Engineer: The target is a glyoxalase family protein from Bifidobacterium, possibly a single domain of it, and the binder is a 68-residue minibinder.

Target sequence: MIDHITLHVSDVGRSLEFYTRLLAPLGYITKVRHGETVGFGANDGTPRSDFYLSPRPASVEPSPQAAAPEQPSPVTHIAFRADGESSVRRFHQAGIAAGGKDNGEAGPRDYHPGYYAAFIVDPDGNNIEAVVDWSHHATLPAASPRDS

Starting binder: GRTYIYYVFLKLRDKNGNFITFMYFEFESSDPNVSDAEIVARAVREAQRIFPDVATAELIEVEREEAQ

The two are predicted to dock like this:
Amino acid sequence: MIDHITLHVSDVGRSLEFYTRLLAPLGYITKVRHGETVGFGANDGTPRSDFYLSPRPASVEPSPQAAAPEQPSPVTHIAFRADGESSVRRFHQAGIAAGGKDNGEAGPRDYHPGYYAAFIVDPDGNNIEAVVDWSHHATLPAASPRDS
Amino acid sequence: GRTYIYYVFLKLRDKNGNFITFMYFEFESSDPNVSDAEIVARAVREAQRIFPDVATAELIEVEREEAQ
Repeated sequence: MIDHITLHVSDVGRSLEFYTRLLAPLGYITKVRHGETVGFGANDGTPRSDFYLSPRPASVEPSPQAAAPEQPSPVTHIAFRADGESSVRRFHQAGIAAGGKDNGEAGPRDYHPGYYAAFIVDPDGNNIEAVVDWSHHATLPAASPRDS
Repeated sequence: GRTYIYYVFLKLRDKNGNFITFMYFEFESSDPNVSDAEIVARAVREAQRIFPDVATAELIEVEREEAQ
């Protein structure tokens, strides 16, 4: 289980506004602010945050072409669990309204059973997904027994 | 009766006017005409549960939708 992810962004104020809108349909809120770092998590009455925005480290490179998109790497891809197809649709709508770029409308995907997802590109080019699948509709077994 | 869903986006500040964070906030009401002042008051109370120093909020956007 991943405990948290930190996304380094070019403009924390811009990304904070974007992600506050984008992740709200998924039940995320801002929960902590420490200097320029902002943490998001579920509105669950706890201090837990699992998604953080931090400023990109200051470039030490004097060359503009070496700094701005010096890593033409593929977008970082992060998928958030949604609690239903309606939440996935609202995520996509919120992302477009927040100025994100459409990267896949809400709809079924042929990945595994019940997979329903939407994709939005964030202000820095990252591919952000909301997804629900068969596991959301499945009845979980009573407290998973340990095998070891 | 009819139920409306309010989708609200706000900027939060402390008593000195310093920026704290943005807030997305939604709620249901049978009233299609909930005032901006009441929306802000609800949002500030909720925000203070997480960020106690919140004193004011700037209402950036409100959308209303009739629940299906």

What does the site look like?

Analyst: The target offers a helix running through Leu16, Glu17, Thr20, Arg21 and Ala24, a strand from Ile29 to Arg33, a loop around Asn43, and Arg90 on another helix. The structures here are modelled, so read every effect on binding as a prediction. Each round is compared with the template, the best design so far.

Engineer: The first round changes binder Phe9 to Trp and Phe19 to Tyr. Phe9 rests on target Glu17, Thr20 and Arg21, and Phe19 on Leu16. Can this be regarded as beneficial for engaging the target?

Analyst: No, it is predicted to be detrimental, so the template stays. The variant has no reliable placement. The larger ring may crowd the target helix, but the added hydroxyl could also be responsible.

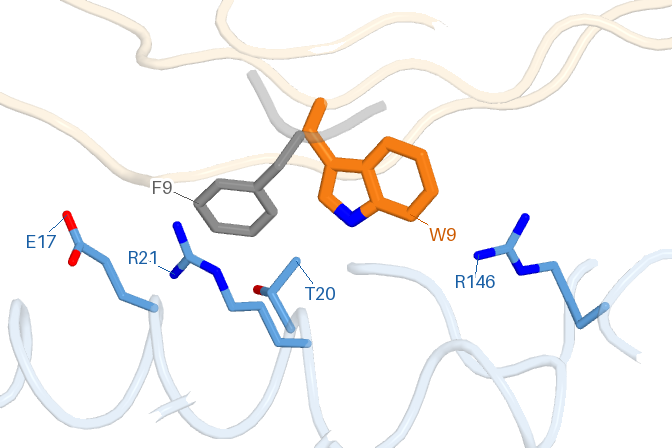
Phe9 to Trp near target Glu17, Thr20 and Arg21, with the old side chain gray, the new one orange and target residues blue. The close-ups each come from a single predicted structure, whose polar contacts are dashed; only those that persist from model to model count as bonds in the text.

Engineer: Next come Tyr24 to Ala and Ile50 to Tyr. Binder Tyr24 touches the target's Ala24, and Ile50, on the binder's helix, touches Ile29 and Lys31. How would you characterise the impact on the bound state?

Analyst: It is greatly stabilised in the model, and both replacements enter the template. Tyr50 keeps those contacts, reaches Gly45, and hydrogen-bonds to target Asn43 and the backbone of Asp44 and Gly45. Binder Ala24 only grazes the target, while Phe22 gains a backbone hydrogen bond to target Thr30, and Glu46 bonds to Asn43. Tyrosine probably anchors the loop, though shrinking position 24 may also allow closer seating.

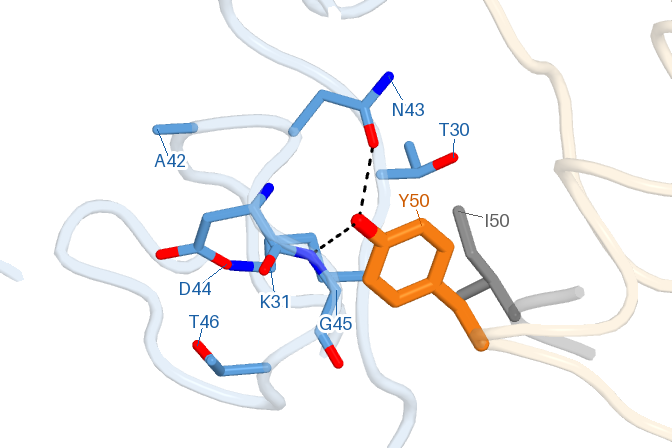
Ile50 to Tyr beside target Lys31, Asn43, Asp44 and Gly45.

Engineer: Binder Glu26 just brushes target Ala24 and Arg90, and Glu46 has that bond to Asn43. In the model, do Glu26 to Asn and Glu46 to Gln tighten or loosen the complex?

Analyst: They tighten the modelled complex, and both are carried forward. Asn26 hydrogen-bonds to the backbone of target Ala24, Gln46 keeps its bond and nestles against Asn43, and binder Glu65 gains a salt bridge to Arg90. Unlike charged glutamate, amides can donate hydrogen bonds, which may suit these partners.

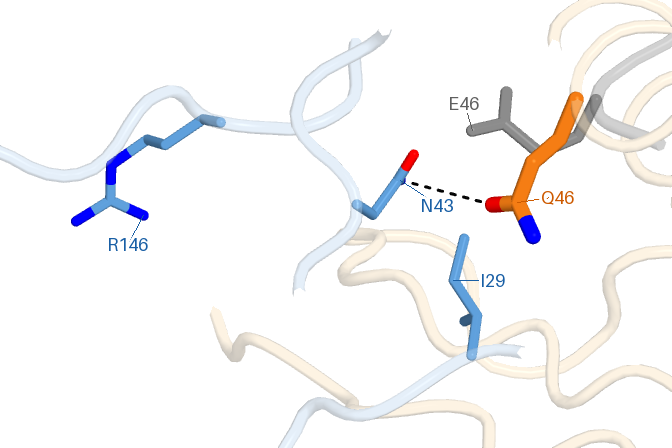
Glu46 to Gln near target Ile29 and Asn43.

Engineer: Should I prioritize Phe9 to Val with Ile20 to Val? Binder Phe9 still lies across the target helix, and Ile20 makes a backbone hydrogen bond to target Arg33.

Analyst: Yes, predicted binding rises, and this becomes the template. Val20 preserves the backbone bond, and Val9 touches only Arg21. Reduced contact doesn't explain a gain, though valine's preference for strands might help at both positions.

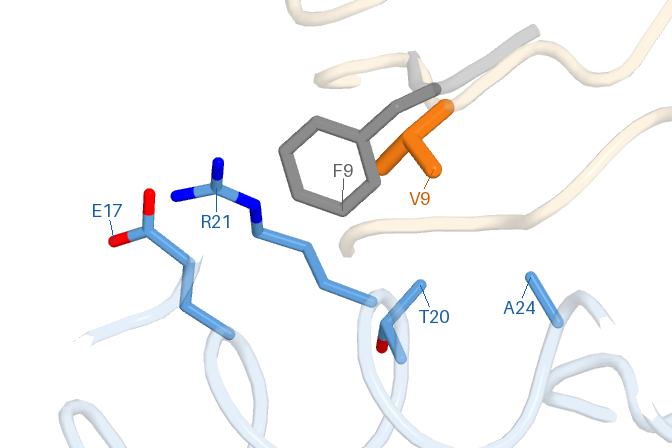
Phe9 to Val facing target Glu17, Thr20 and Arg21.

Engineer: Binder Val9 touches target Arg21, and Phe51, in a loop, covers Thr30, Lys31 and Val32. Would swapping the template for Val9 to Gly with Phe51 to Arg improve our hit?

Analyst: No, the prediction is a major setback, with no dependable binding position. Glycine may loosen the binder's strand, and arginine would bring positive charge near target Lys31.

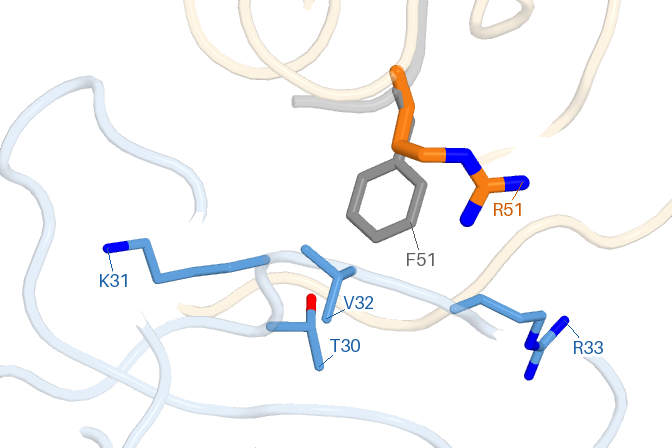
Phe51 to Arg, overlaid on the earlier pose, by target Thr30, Lys31 and Val32.

Engineer: Binder Ala24 now sits against target Ala24, and Glu65 pairs with Arg90. With Ala24 to Arg and Glu65 to Arg, is binding expected to hold, grow or fall?

Analyst: It is expected to fall sharply, and the model cannot settle on an arrangement. Plausibly, one arginine crowds a close approach while the other repels target Arg90.

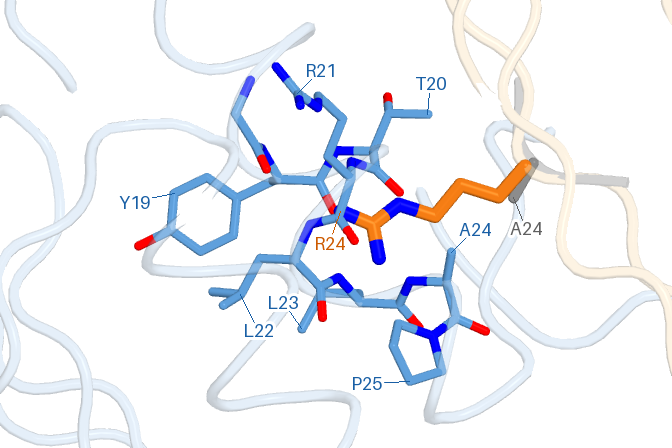
Ala24 to Arg, overlaid on the earlier pose, near target Thr20, Arg21 and Ala24.

Engineer: Binder Asn26 bonds to the backbone of target Ala24, and Tyr50 spans the target's strand and loop. Are Asn26 to Glu and Tyr50 to Asn beneficial?

Analyst: No, they are predicted to be highly detrimental. Glu26 merely skims target Ala24, and Asn50 contacts only Lys31. Both positions lose their hydrogen bonds, asparagine presumably being too short to reach the loop.

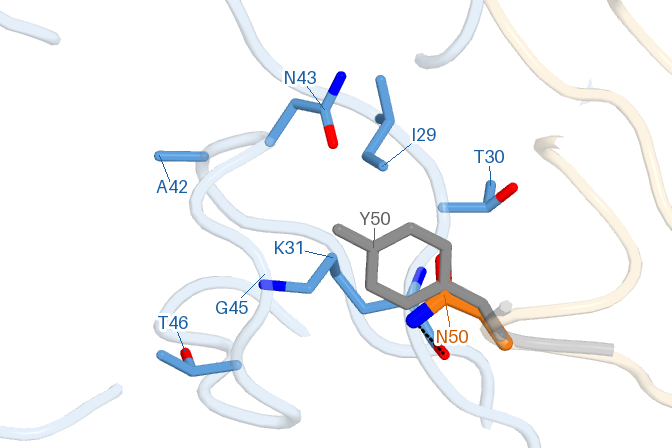
Tyr50 to Asn near target Ile29, Lys31, Asn43 and Gly45.

Engineer: Binder Phe19 leans on target Leu16, while Phe22 covers Leu16, Glu17 and Thr20 and bonds to Thr30. What do Phe19 to Lys and Phe22 to Tyr do to the bound state?

Analyst: The modelled bound state is destabilised. Tyr22 retains those contacts and adds a hydrogen bond to target Glu17, but Lys19 leaves Leu16 and hardly reaches Gly13 and Arg33. The lost hydrophobic contact may outweigh the new bond.

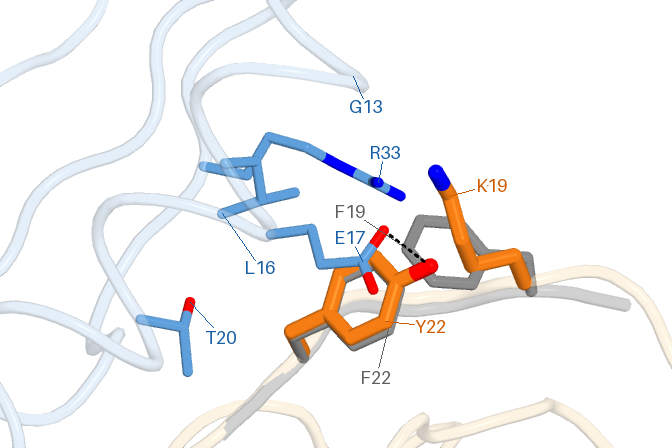
Phe22 to Tyr and Phe19 to Lys around target Leu16, Glu17, Thr20 and Arg33.

Engineer: Binder Met23 touches target Ile29, and Phe51 covers Thr30 through Val32. Do Met23 to Phe and Phe51 to Ile tighten or loosen things?

Analyst: They loosen the predicted complex considerably. Phe23 still meets Ile29, but Ile51 only brushes Thr30 and Lys31. Hydrophobicity alone seems insufficient at 51, although Phe23 may share the blame.

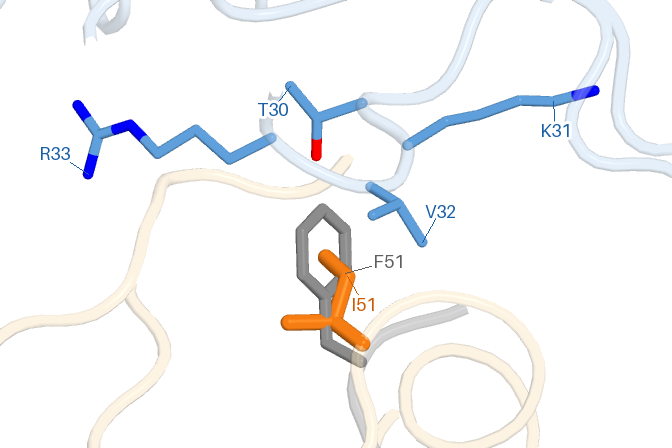
Phe51 to Ile beside target Thr30, Lys31 and Val32.

Engineer: Should I prioritize Phe51 to Ser with Gln68 to Met? Binder Phe51 has that same strand patch, and terminal Gln68 has no consistent target contact.

Analyst: No, predicted binding drops steeply, and no trustworthy complex emerges. Since Gln68 contributes no steady contact, losing the ring at 51 is the likelier cause.

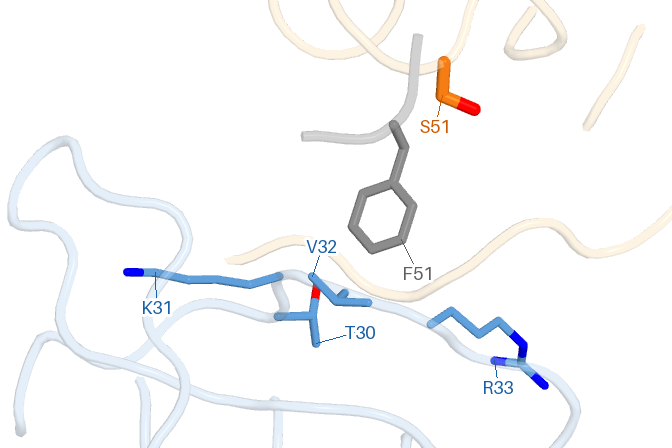
Phe51 to Ser by target Thr30, Lys31 and Val32.

Engineer: Would Asn26 to Leu with Tyr50 to Arg improve on the template? Binder Asn26 bonds to target Ala24, and Tyr50 to the Asn43 loop.

Analyst: No, it is a large predicted setback, with the binder's placement uncertain. Leucine's side chain cannot hydrogen-bond, and arginine may be unwelcome beside target Lys31.

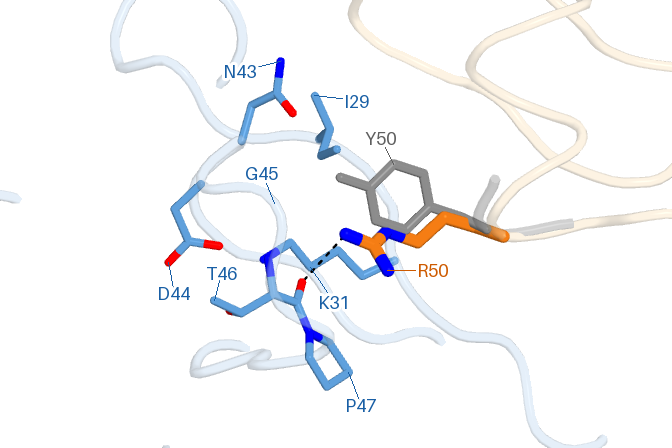
Tyr50 to Arg near target Lys31, Asn43, Asp44 and Gly45.

Engineer: Binder Tyr50 also lies against target Ile29 and Lys31, and Glu61 forms a salt bridge with Arg21. Is Tyr50 to Glu with Glu61 to Arg expected to keep, gain or lose binding?

Analyst: It is expected to lose a great deal, and the model finds no convincing fit. Glutamate might complement Lys31 but lacks the ring, while Arg61 would probably repel target Arg21.

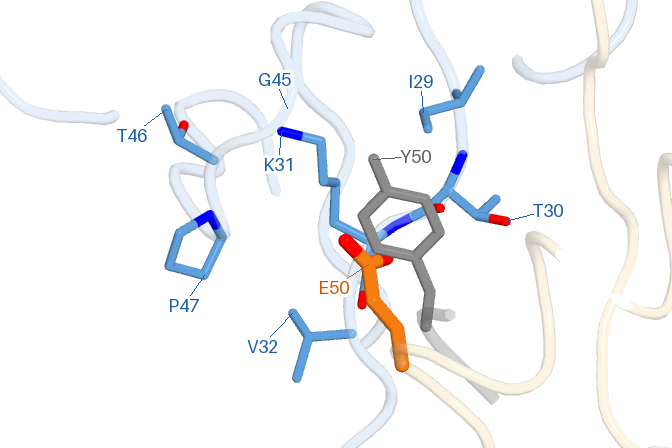
Tyr50 to Glu near target Ile29, Lys31 and Gly45.

Engineer: Can Val9 to Arg with Phe22 to Pro be considered beneficial? Binder Val9 meets target Arg21, and Phe22 lies on the target helix while bonding to Thr30.

Analyst: No, the model makes it strongly detrimental. Arg9 puts like charge beside Arg21. Pro22 keeps the old contacts, but binder Phe19 leaves target Leu16, and the two Ala24 residues separate. Repulsion and a strand distorted by proline are both plausible causes.

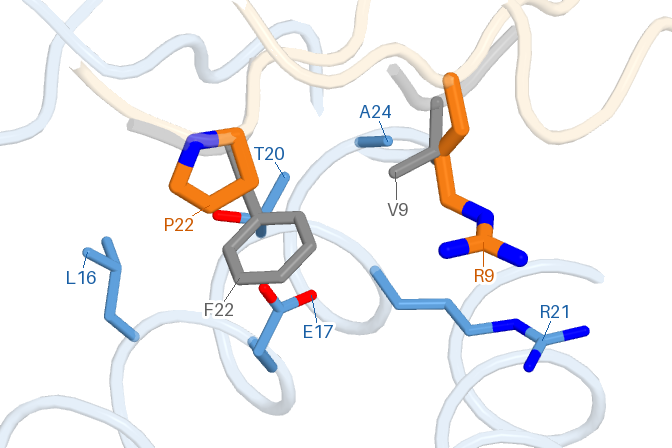
Phe22 to Pro and Val9 to Arg facing target Leu16, Glu17, Thr20 and Arg21.

Engineer: How do Phe22 to Ala and Tyr50 to Ile affect the bound state? These binder rings contact the target's Leu16 helix and Asn43 loop, respectively.

Analyst: It is heavily destabilised in the prediction, and the binder shifts. Ala22 touches only target Glu17 and Thr20, and Ile50 only Lys31 and Val32. Binder Lys11 and Phe19 pick up Glu17, and Ala24 bonds to the Thr30 backbone, but contacts with Leu16, Arg33 and Arg90 are lost. The rings probably help hold the binder in register.

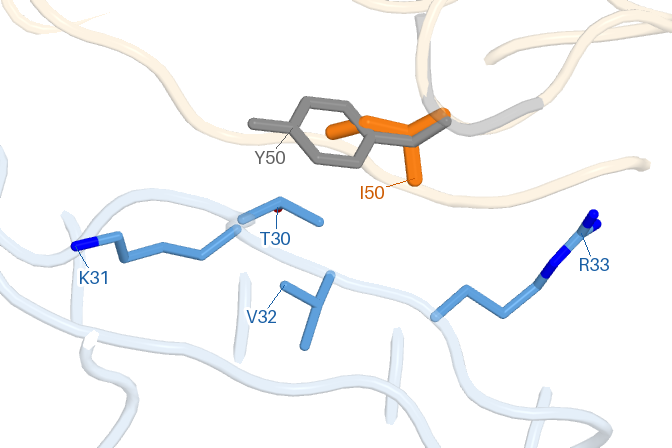
Tyr50 to Ile, with the old binder overlaid on the new pose, by target Lys31 and Val32.

Engineer: Binder Tyr7 rests on target Arg90, and Gln46 bonds to Asn43. Do Tyr7 to Trp and Gln46 to Leu tighten or loosen the complex?

Analyst: They loosen it in the model. Trp7 adds target Pro25, and Leu46 trades the Asn43 bond for contact with Ile29. Binder Ala24 moves from target Ala24 to Thr20, and Asn26 loses its hydrogen bond. The extra hydrophobic contact apparently doesn't repay the lost bonds.

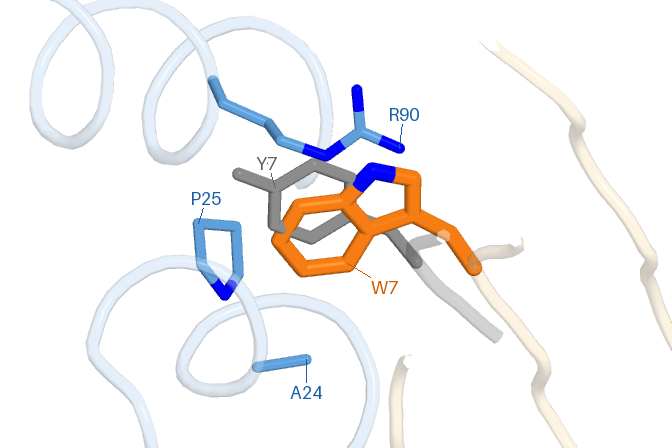
Tyr7 to Trp beside target Pro25 and Arg90.

Engineer: Should I prioritize Val9 to Asp with Ala24 to Asn? Binder Val9 touches target Arg21, and Ala24 meets its namesake.

Analyst: No, predicted binding falls a long way. Asp9 forms a salt bridge with Arg21, and Asn24 keeps its contact while bonding to the backbone of target Tyr28, so the contacts don't explain it. Perhaps these polar groups are costly to bury or suit strands poorly.

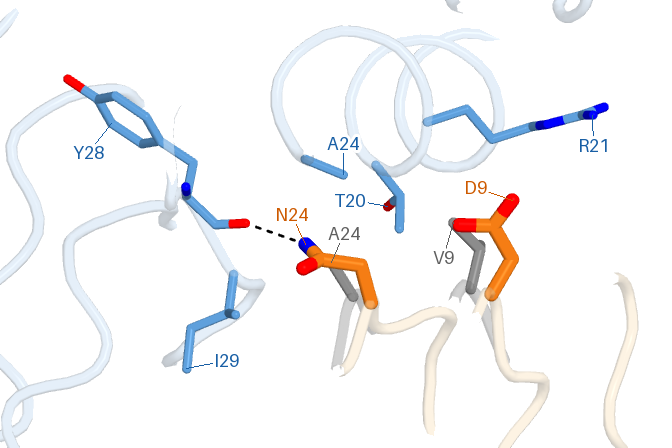
Ala24 to Asn and Val9 to Asp near target Arg21, Ala24 and Tyr28.

Engineer: Which design comes out best overall?

Analyst: The template from round four, carrying Val9, Val20, Ala24, Asn26, Gln46 and Tyr50. It is predicted to bind far better than the start, with a confidently modelled interface.

Final binder: GRTYIYYVVLKLRDKNGNFVTFMAFNFESSDPNVSDAEIVARAVRQAQRYFPDVATAELIEVEREEAQ

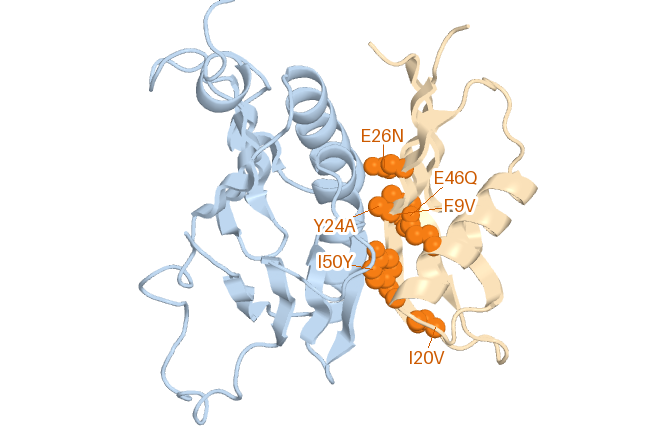
The final complex, with the target pale blue, the binder pale orange and side chains that differ from the start as orange spheres.

Engineer: So what does this target want from a binder?

Analyst: Replacements came in pairs, so individual roles are inferred. The predictions favor binder Tyr50 reaching the target's Asn43 loop, Phe51 covering Thr30 through Val32, and Phe19 and Phe22 against Leu16, with backbone bonds from positions 20 and 22 to the target strand. They favor compact nonpolar residues at binder positions 9 and 24, amides at 26 and 46, and glutamates at 61 and 65 opposite target Arg21 and Arg90. They disfavor losing those rings, placing positive charge beside the target's arginines or Lys31, and putting bulky or polar side chains at 9 and 24.